# Antibody mutations at the interface with a RelE/StbE toxin

The target is a type II toxin-antitoxin system mRNA interferase toxin of the RelE/StbE family, from Nephila pilipes.

Target sequence: MVLALHFATKRVRQSLHDFPVRIQRKFEDSLSLLRIDPFAGKRLTGKLAGYWSMRVTHSCRILYTFDSETLCVHRMAYHKRAYQ

Starting antibody Fv, numbered sequentially along each chain: VH: QVQLLESGGKLVKPGGSLRLSCAASGFTFILSPMIWIRQAPGKGLEWISYITPLGDFIIYADSLMGRFTISRDNAKNSLYLQMNSLRTEDTAVYYCARQHSGVDEDDDGDDYIEHWGQGTLVTVSS VL: DIVMTQSPLSLPVTPGEPASISCRSSQSLVDSDGDTVLEWYLQKPGQSPQLLIYLVSKRASGVPDRFSGSGSGTDFTLKISRVEAEDAGVYYCMQDLDEPRTFGGGTKVEIK

Computed backbone of the complex, before any changes:
Amino acid sequence: MVLALHFATKRVRQSLHDFPVRIQRKFEDSLSLLRIDPFAGKRLTGKLAGYWSMRVTHSCRILYTFDSETLCVHRMAYHKRAYQ
Amino acid sequence: QVQLLESGGKLVKPGGSLRLSCAASGFTFILSPMIWIRQAPGKGLEWISYITPLGDFIIYADSLMGRFTISRDNAKNSLYLQMNSLRTEDTAVYYCARQHSGVDEDDDGDDYIEHWGQGTLVTVSS
Amino acid sequence: DIVMTQSPLSLPVTPGEPASISCRSSQSLVDSDGDTVLEWYLQKPGQSPQLLIYLVSKRASGVPDRFSGSGSGTDFTLKISRVEAEDAGVYYCMQDLDEPRTFGGGTKVEIK
């Protein structure tokens, strides 16, 4: 089943447009993949336990959670900022 | 084995419309971004359009000036190109192509055009 | 659009000898991640194009190691160390830095 896509905040939804078009394309591809298979990313531990991360490029990440119906995007950012 | 089979190319008069189809098999279609690329007779390759796996993000070459629409039907493993207001300059072989997305699969992490169809010829002439 | 310029337009080669194809972009192909997004494709006579090289120098699966790519910024080279008859066709470079993606004009390699 394809998960519904939600963004944790309006700012998270808008942050995608802060990237160059090529990087936006890569985020969009990753979001499509995660909606199909949310286990494709990596489960996080420690302070971020319960969150998941997907590598979009070697420097860009998606921070997300999901349940049986919904994929929720919490951050789309360069690696250094994605977990902060 | 991966197959992409384009169809629908034919002779059309300028100003006409035409819909191309691409039937996909041998891979999980819904997981792949898809591309249309064309090649005018005796000429080089021209990228035309790109669509994400779920169809929610689409890019067109500016040269199309809004005349073409890419779409996909994941239930039918099919990619489409609706071409309107056709011009003689649109005469070309049209290729359907599968994009590899370098998303967290390998160290490389980059995109490329992994598989190409055989092409279908569109001729726009009076 | 980024303009991709290839030279030579035609390259006759004796089997067993090396071949070199040049590609120049109108602007740097280095993206915001530091990757250089330049690819090479081969279209053999009567066939659809196929990937040879991506990220300047990485060979696609099944591509023989006689093919190598190099370059940086705006200047790129595809080399074939020892040309074989099956290498005949038109070679295209392509940039994926910016949309629309654009191809070079092609270099036709002919086996003599």
């Amino acid at each position: 089943m394809v998960l519904a896509l939600h963004f944790a905040t309006k700012r998270v939804r808008q942050s995608l447009h802060d990237f160059p078009v090529r990087i936006q394309r890569k985020f969009e591809d990753s979001l499509s993949l995660l909606r199909i298979d949310p286990f494709a990313g990596k489960r996080l531990t420690g302070k971020l336990a319960g969150y998941w991360s997907m590598r979009v490029t070697h420097s860009c990440r998606i921070l997300y959670t999901f349940d049986s119906e919904t994929l929720c995007v919490h951050r789309m950012a360069y690696h250094k900022r994605a977990y902060q | 084995q991966v197959q992409l089979l384009e169809s629908g190319g034919k002779l059309v008069k300028p100003g006409g419309s035409l819909r191309l189809s691409c039937a996909a098999s041998g891979f999980t279609f819904i997981l792949s971004p898809m591309i249309w690329i064309r090649q005018a007779p005796g000429k080089g390759l021209e990228w035309i359009s790109y669509i994400t796996p779920l169809g929610d993000f689409i890019i067109y070459a500016d040269s199309l000036m809004g005349r073409f629409t890419i779409s996909r039907d994941n239930a039918k493993n099919s990619l489409y190109l609706q071409m309107n207001s056709l011009r003689t300059e649109d005469t070309a072989v049209y290729y359907c192509a599968r994009q590899h997305s370098g998303v967290d699969e390998d160290d490389d992490g980059d995109d490329y055009i992994e598989h190409w169809g055989q092409g279908t010829l569109v001729t726009v002439s009076s | 659009d980024i303009v991709m310029t290839q030279s030579p337009l035609s390259l006759p080669v004796t089997p067993g000898e090396p071949a070199s194809i040049s590609c120049r972009s109108s602007q740097s192909l280095v993206d915001s991640d530091g990757d250089t997004v330049l690819e090479w494709y081969l279209q053999k006579p009567g066939q659809s194009p196929q990937l040879l090289i991506y990220l300047v120098s990485k060979r696609a699966s099944g591509v023989p190691d006689r093919f190598s790519g190099s370059g940086s910024g705006t200047d790129f080279t595809l080399k074939i160390s020892r040309v074989e008859a099956e290498d005949a066709g038109v070679y295209y470079c392509m940039q994926d830095l910016d949309e629309p993606r654009t191809f070079g004009g092609g270099t036709k390699v002919e086996i003599k």

All structures and effects on binding described here are computed, not measured by experiment.

## The target's H58 loop and the helix from R25 to I36

Applied to the parent (the best design so far, here the starting Fv), light-chain D33Q is predicted to be binding-neutral. The aspartate in CDR-L1 hydrogen-bonds to target T57, S59 and the backbone of H58. Glutamine keeps the bonds to T57 and S59 and trades the H58 backbone for that of S59. This patch appears content with a polar side chain, charged or not. The parent keeps its aspartate.

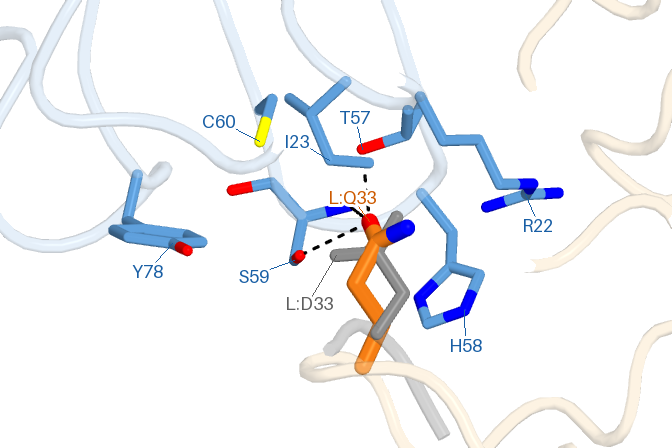
Light-chain D33Q near target T57, H58 and S59, with the old side chain gray, the new one orange and target residues blue. In every panel, a dashed line is a polar contact in that particular model; the text goes by what most predictions agree on, which may be fewer bonds.

The next mutation is heavy-chain L31Y, and the predicted hold on the target is neither tighter nor looser. Leucine in CDR-H1 rests against target L33 and I36. Tyrosine does the same and adds a hydrogen bond to target D37, but an exposed bond may gain little over the water it replaces. The mutation is not kept.

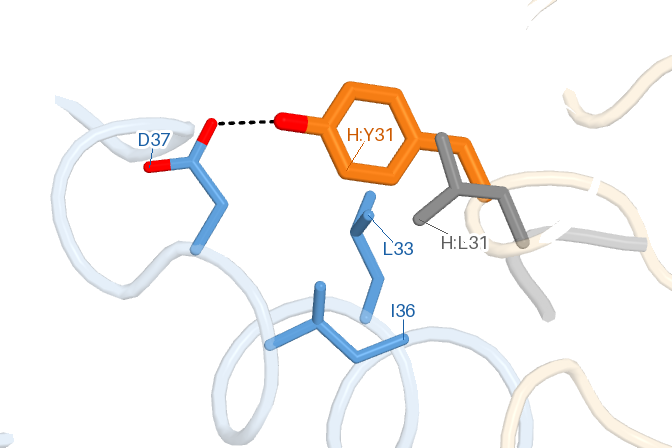
Heavy-chain L31Y with target L33, I36 and D37.

With heavy-chain F57Y, predicted binding holds. Either ring at this CDR-H2 position lies against target R25 and E28, and the added hydroxyl finds no hydrogen-bond partner on the target. The ring probably does the useful work, and phenylalanine stays.

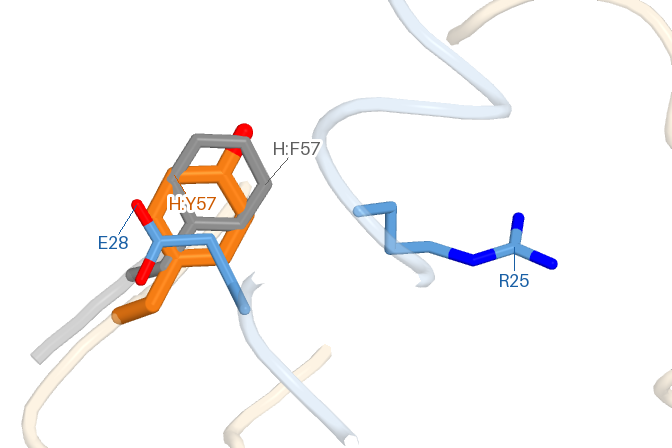
Heavy-chain F57Y beside target R25 and E28.

## Around target R22, R25 and D29

Together, heavy-chain P33L and light-chain R101W push predicted binding sharply downward. In the parent, the CDR-H1 proline touches target D29, while the CDR-L3 arginine sits near the like-charged target R25. Removing that repulsion might seem helpful, but the variant yields no reliable model of the complex. Either replacement could crowd the interface, and the pair is dropped.

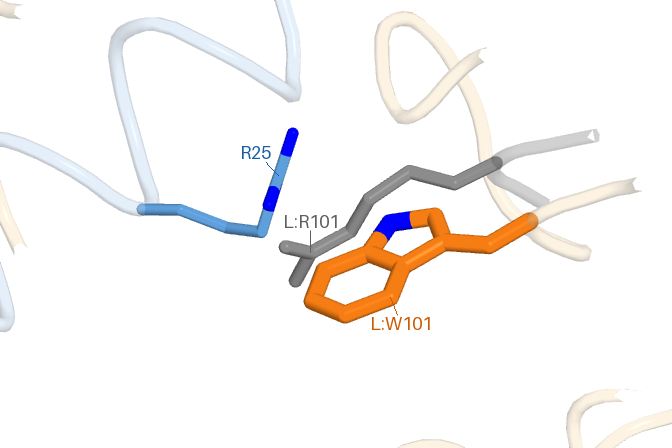
Light-chain R101W near target R25.

The interaction made by the light-chain D96E variant keeps the predicted strength of the parent. Aspartate and glutamate in CDR-L3 both form salt bridges with target R22 and R25, along with a backbone hydrogen bond to R22. These flexible arginines can probably accommodate an acid of either length. The parent is unchanged.

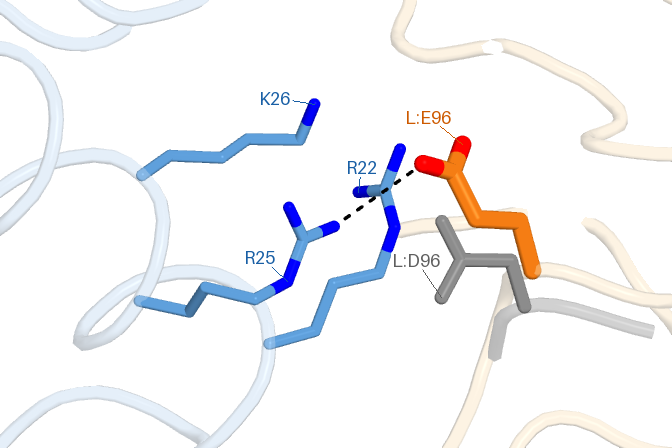
Light-chain D96E with target R22, R25 and K26.

When it comes to heavy-chain I30L with light-chain V37Y, predicted binding gets much worse. The parent's isoleucine in CDR-H1 contacts target I36, and its valine in CDR-L1 contacts target R22. The variant cannot be placed on the target with confidence. Tyrosine may be too large for the space beside R22, though its effect cannot be separated from that of the leucine. Neither is kept.

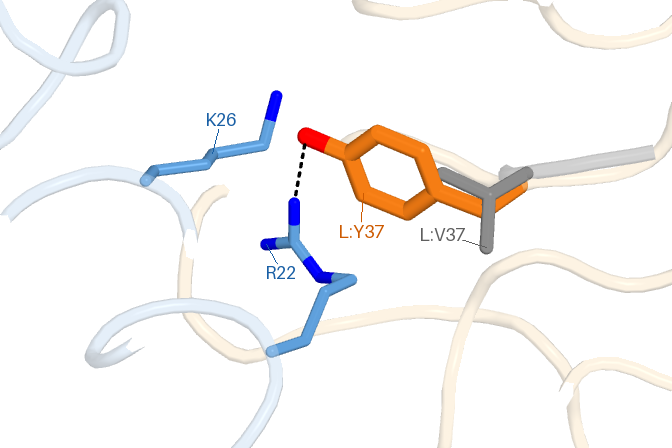
Light-chain V37Y beside target R22 and K26.

Applied to the parent, heavy-chain T52N with heavy-chain S101L is predicted to favor binding strongly. In CDR-H2, threonine's contact with target E28 gives way to an asparagine hydrogen bond with target S32. In CDR-H3, serine's hydrogen bond to target D29 becomes a nonpolar contact from leucine. D29 still has a polar partner, because heavy-chain Q99 now bonds to it, and heavy-chain Y50 also moves against it.

A closer fit around this helix plausibly outweighs the loss of heavy-chain V103's contact with target M54 and heavy-chain D110's salt bridge to target R22. Neither mutation can be credited alone, and both enter the new parent.

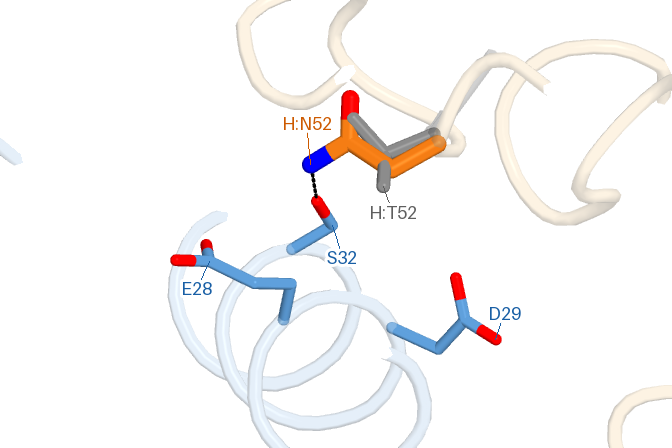
Heavy-chain T52N with target E28, D29 and S32.

The next variant combines heavy-chain D56V and D111T, and its predicted hold is looser. D56 in CDR-H2 forms a salt bridge with target R35, whereas valine only grazes target S32. D111 in CDR-H3 pairs with target R25 and K26, whereas threonine hydrogen-bonds to R25 and leans on K26. The lost charge pairing probably costs more than is gained by easing repulsion from target E28 and D29. Both aspartates stay.

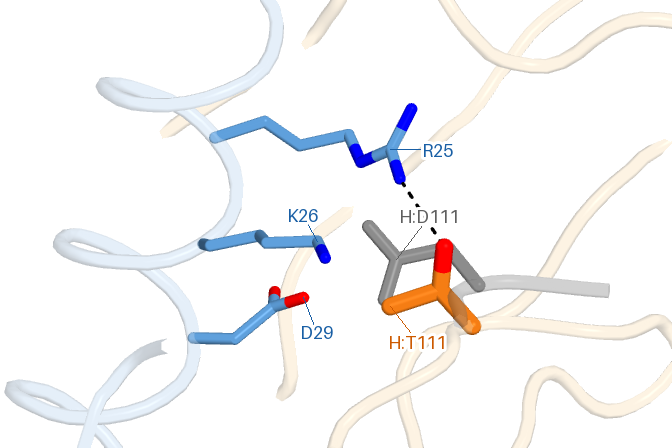
Heavy-chain D111T with target R25, K26 and D29.

With light-chain E99H, predicted binding improves. Glutamate in CDR-L3 touches target V21 and forms a salt bridge with target R25, and histidine keeps only the V21 contact. Elsewhere, heavy-chain L54 gains a backbone hydrogen bond to target S32. The contacts do not fully explain the gain, but R25 already pairs with heavy-chain D111 and light-chain D96, so another acid may be dispensable. This variant becomes the parent.

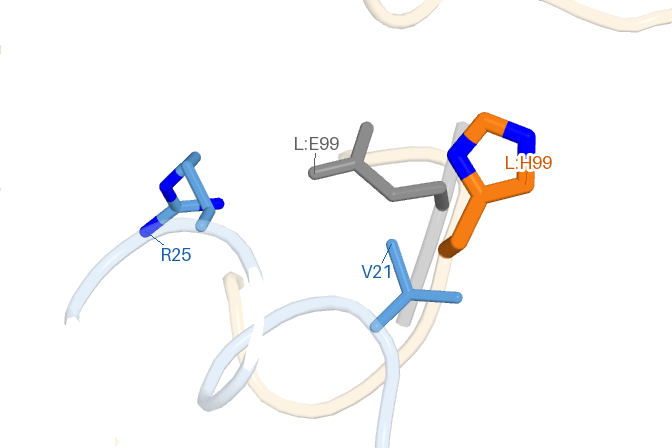
Light-chain E99H beside target V21 and R25.

## The target surface around S32, L33 and I36

Heavy-chain L54F with light-chain L97W pushes predicted binding far downward. The CDR-H2 leucine nestles among target V2, S32, R35 and I36, while the CDR-L3 leucine just brushes target R22. With aromatic rings at both sites, no trustworthy binding arrangement emerges. Phenylalanine may overfill a snug site, but the tryptophan could also be responsible. Both leucines remain.

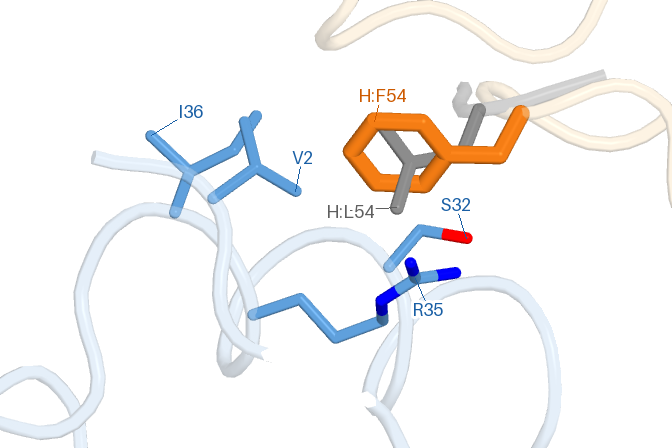
Heavy-chain L54F among target V2, S32, R35 and I36.

The heavy-chain V103I variant matches the parent in predicted strength. In the current parent this CDR-H3 valine touches target L33, and isoleucine does likewise. The extra carbon seems to add little, and a new salt bridge between heavy-chain E105 and target K42 brings no overall gain. Valine is retained.

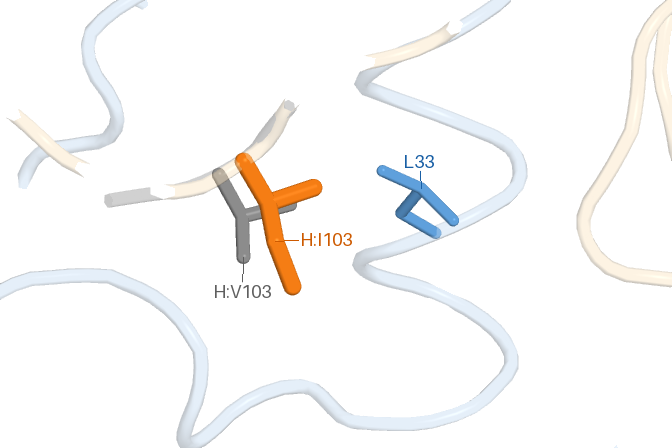
Heavy-chain V103I next to target L33.

As for heavy-chain L31R, predicted binding gets better. In this parent the leucine contacts target I36. Arginine lies against target L33 instead, while heavy-chain V103 loses its contact there. No salt bridge forms with nearby target D37, so the contacts give no clear reason for the gain. Arginine's long stem may cover L33 while its charged tip stays in water, and the earlier tyrosine result suggests that size alone is not enough. L31R is carried forward.

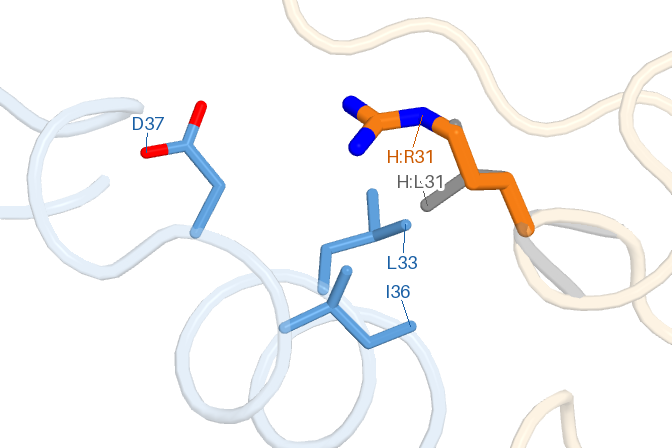
Heavy-chain L31R with target L33, I36 and D37.

## Target D29 and the charges on either side

Applied to the parent, heavy-chain P33V is predicted to disfavor binding strongly. Valine touches target D29 just as proline does, but the neighboring CDR-H2 suffers: heavy-chain N52 loses its hydrogen bond to target S32, and heavy-chain P53 loses contact with D29. A new salt bridge from heavy-chain R31 to target D37 does not compensate.

Proline's rigid ring probably helps position these loops against the helix, which would also fit the earlier variant containing P33L. The proline stays.

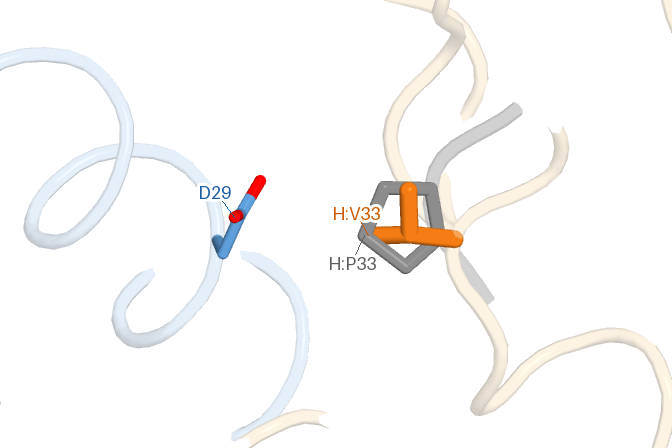
Heavy-chain P33V next to target D29.

The next mutation is heavy-chain D111E, and the predicted hold is much looser. Aspartate lies against target R25 and K26 and forms salt bridges with them. Glutamate keeps the bridge to R25, loses K26, and remains close to the like-charged target D29. Heavy-chain Y50 and Q99 also lose their contacts with D29. Unlike at light-chain position 96, the length of the acid appears to matter here, and the mutation is discarded.

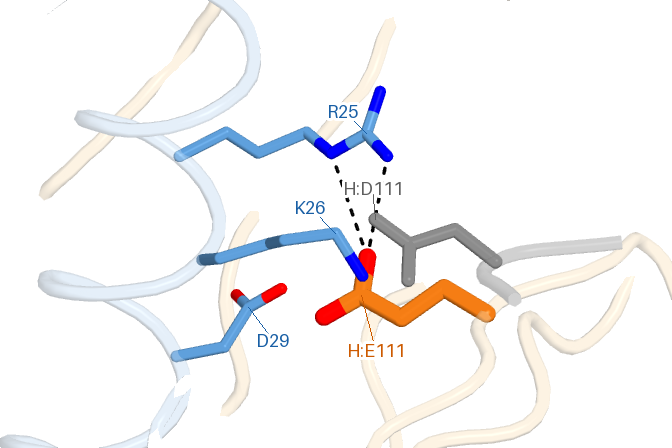
Heavy-chain D111E with target R25, K26 and D29.

With heavy-chain D56R, predicted binding worsens. Aspartate sits near target E28 and pairs with target R35. Reversing the charge might have suited E28, but arginine forms no bridge to it and only skims target L5. As in the variant containing D56V, the R35 salt bridge is lost, suggesting that it is worth the nearby repulsion. The parent keeps D56.

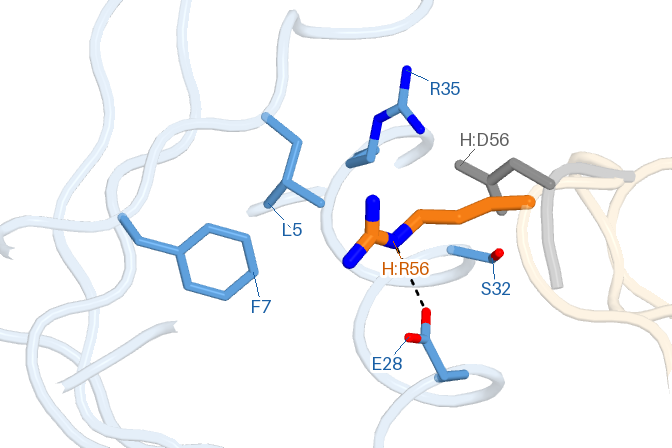
Heavy-chain D56R near target L5, E28, S32 and R35.

Heavy-chain D111P pushes predicted binding steeply downward. Proline touches target K26 but cannot replace aspartate's salt bridges to it and to target R25. A restored bridge between heavy-chain D110 and target R22 does not make up the difference.

As with D111E, heavy-chain Q99 loses its hydrogen bond to target D29. That bond survives in the variant containing D111T, which shows a milder drop from an earlier parent. Position 111 may therefore help shape CDR-H3 as well as supply charge. Aspartate stays.

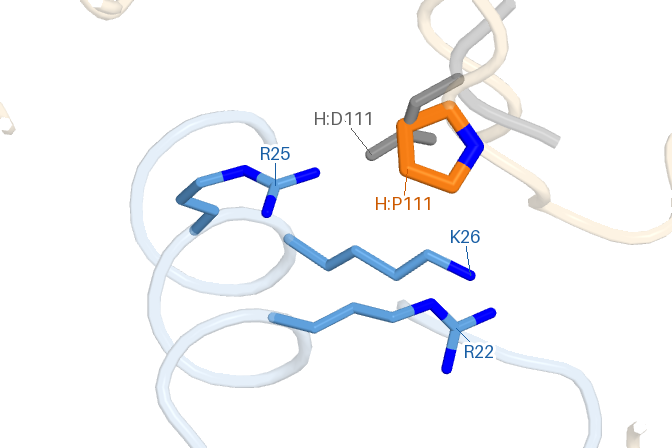
Heavy-chain D111P with target R22, R25 and K26.

The variant with heavy-chain P53Y and E105Y loses a great deal of predicted strength against the parent. The CDR-H2 proline fits against target D29 and S32, and the CDR-H3 glutamate forms a salt bridge with target K42. The variant gives no dependable complex to inspect. Crowding at the helix, an altered loop shape or the lost charge could each contribute, and neither mutation is adopted.

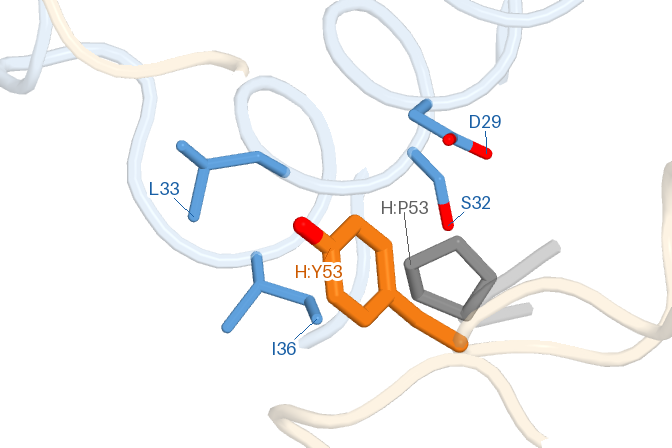
Heavy-chain P53Y with target D29, S32, L33 and I36.

## The whole interface

The best design carries heavy-chain L31R, T52N and S101L, plus light-chain E99H. It is predicted to bind far better than the starting Fv, and its interface is modelled with confidence.

Final sequence: VH: QVQLLESGGKLVKPGGSLRLSCAASGFTFIRSPMIWIRQAPGKGLEWISYINPLGDFIIYADSLMGRFTISRDNAKNSLYLQMNSLRTEDTAVYYCARQHLGVDEDDDGDDYIEHWGQGTLVTVSS VL: DIVMTQSPLSLPVTPGEPASISCRSSQSLVDSDGDTVLEWYLQKPGQSPQLLIYLVSKRASGVPDRFSGSGSGTDFTLKISRVEAEDAGVYYCMQDLDHPRTFGGGTKVEIK

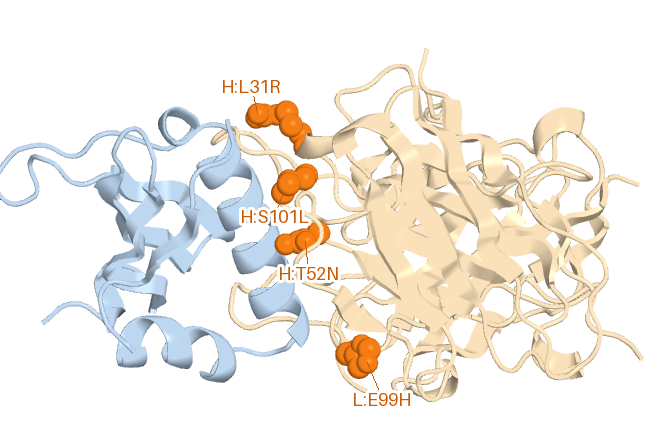
The final complex, with the target pale blue, the antibody pale orange and side chains that differ from the start shown as orange spheres.

The predictions favor a close fit along the target helix from V21 to I36. Around target D29, S32 and L33, they favor heavy-chain N52 as a hydrogen-bonding residue together with nonpolar L101, while heavy-chain Y50 and Q99 give D29 polar partners. Heavy-chain P33 supplies a compact, rigid contact, and heavy-chain R31 lays a long side chain against target L33. Heavy-chain I30 and L54 cover target I36 with aliphatic groups, and heavy-chain position 57 accepts either phenylalanine or tyrosine.

The target's basic residues favor well-placed acids: aspartate at heavy-chain 111 for R25 and K26, aspartate at heavy-chain 56 for R35, and either acid at light-chain 96 near R22 and R25. Beside target V21, histidine is preferred to glutamate at light-chain 99. The patch from target T57 to S59 accepts aspartate or glutamine at light-chain 33.

The predictions argue against replacing heavy-chain P33, D56 or D111, even with similar residues in the case of D111. They also counsel caution with large aromatics at close contacts, since every paired variant that introduces one loses its reliable fit, although no single ring can be blamed.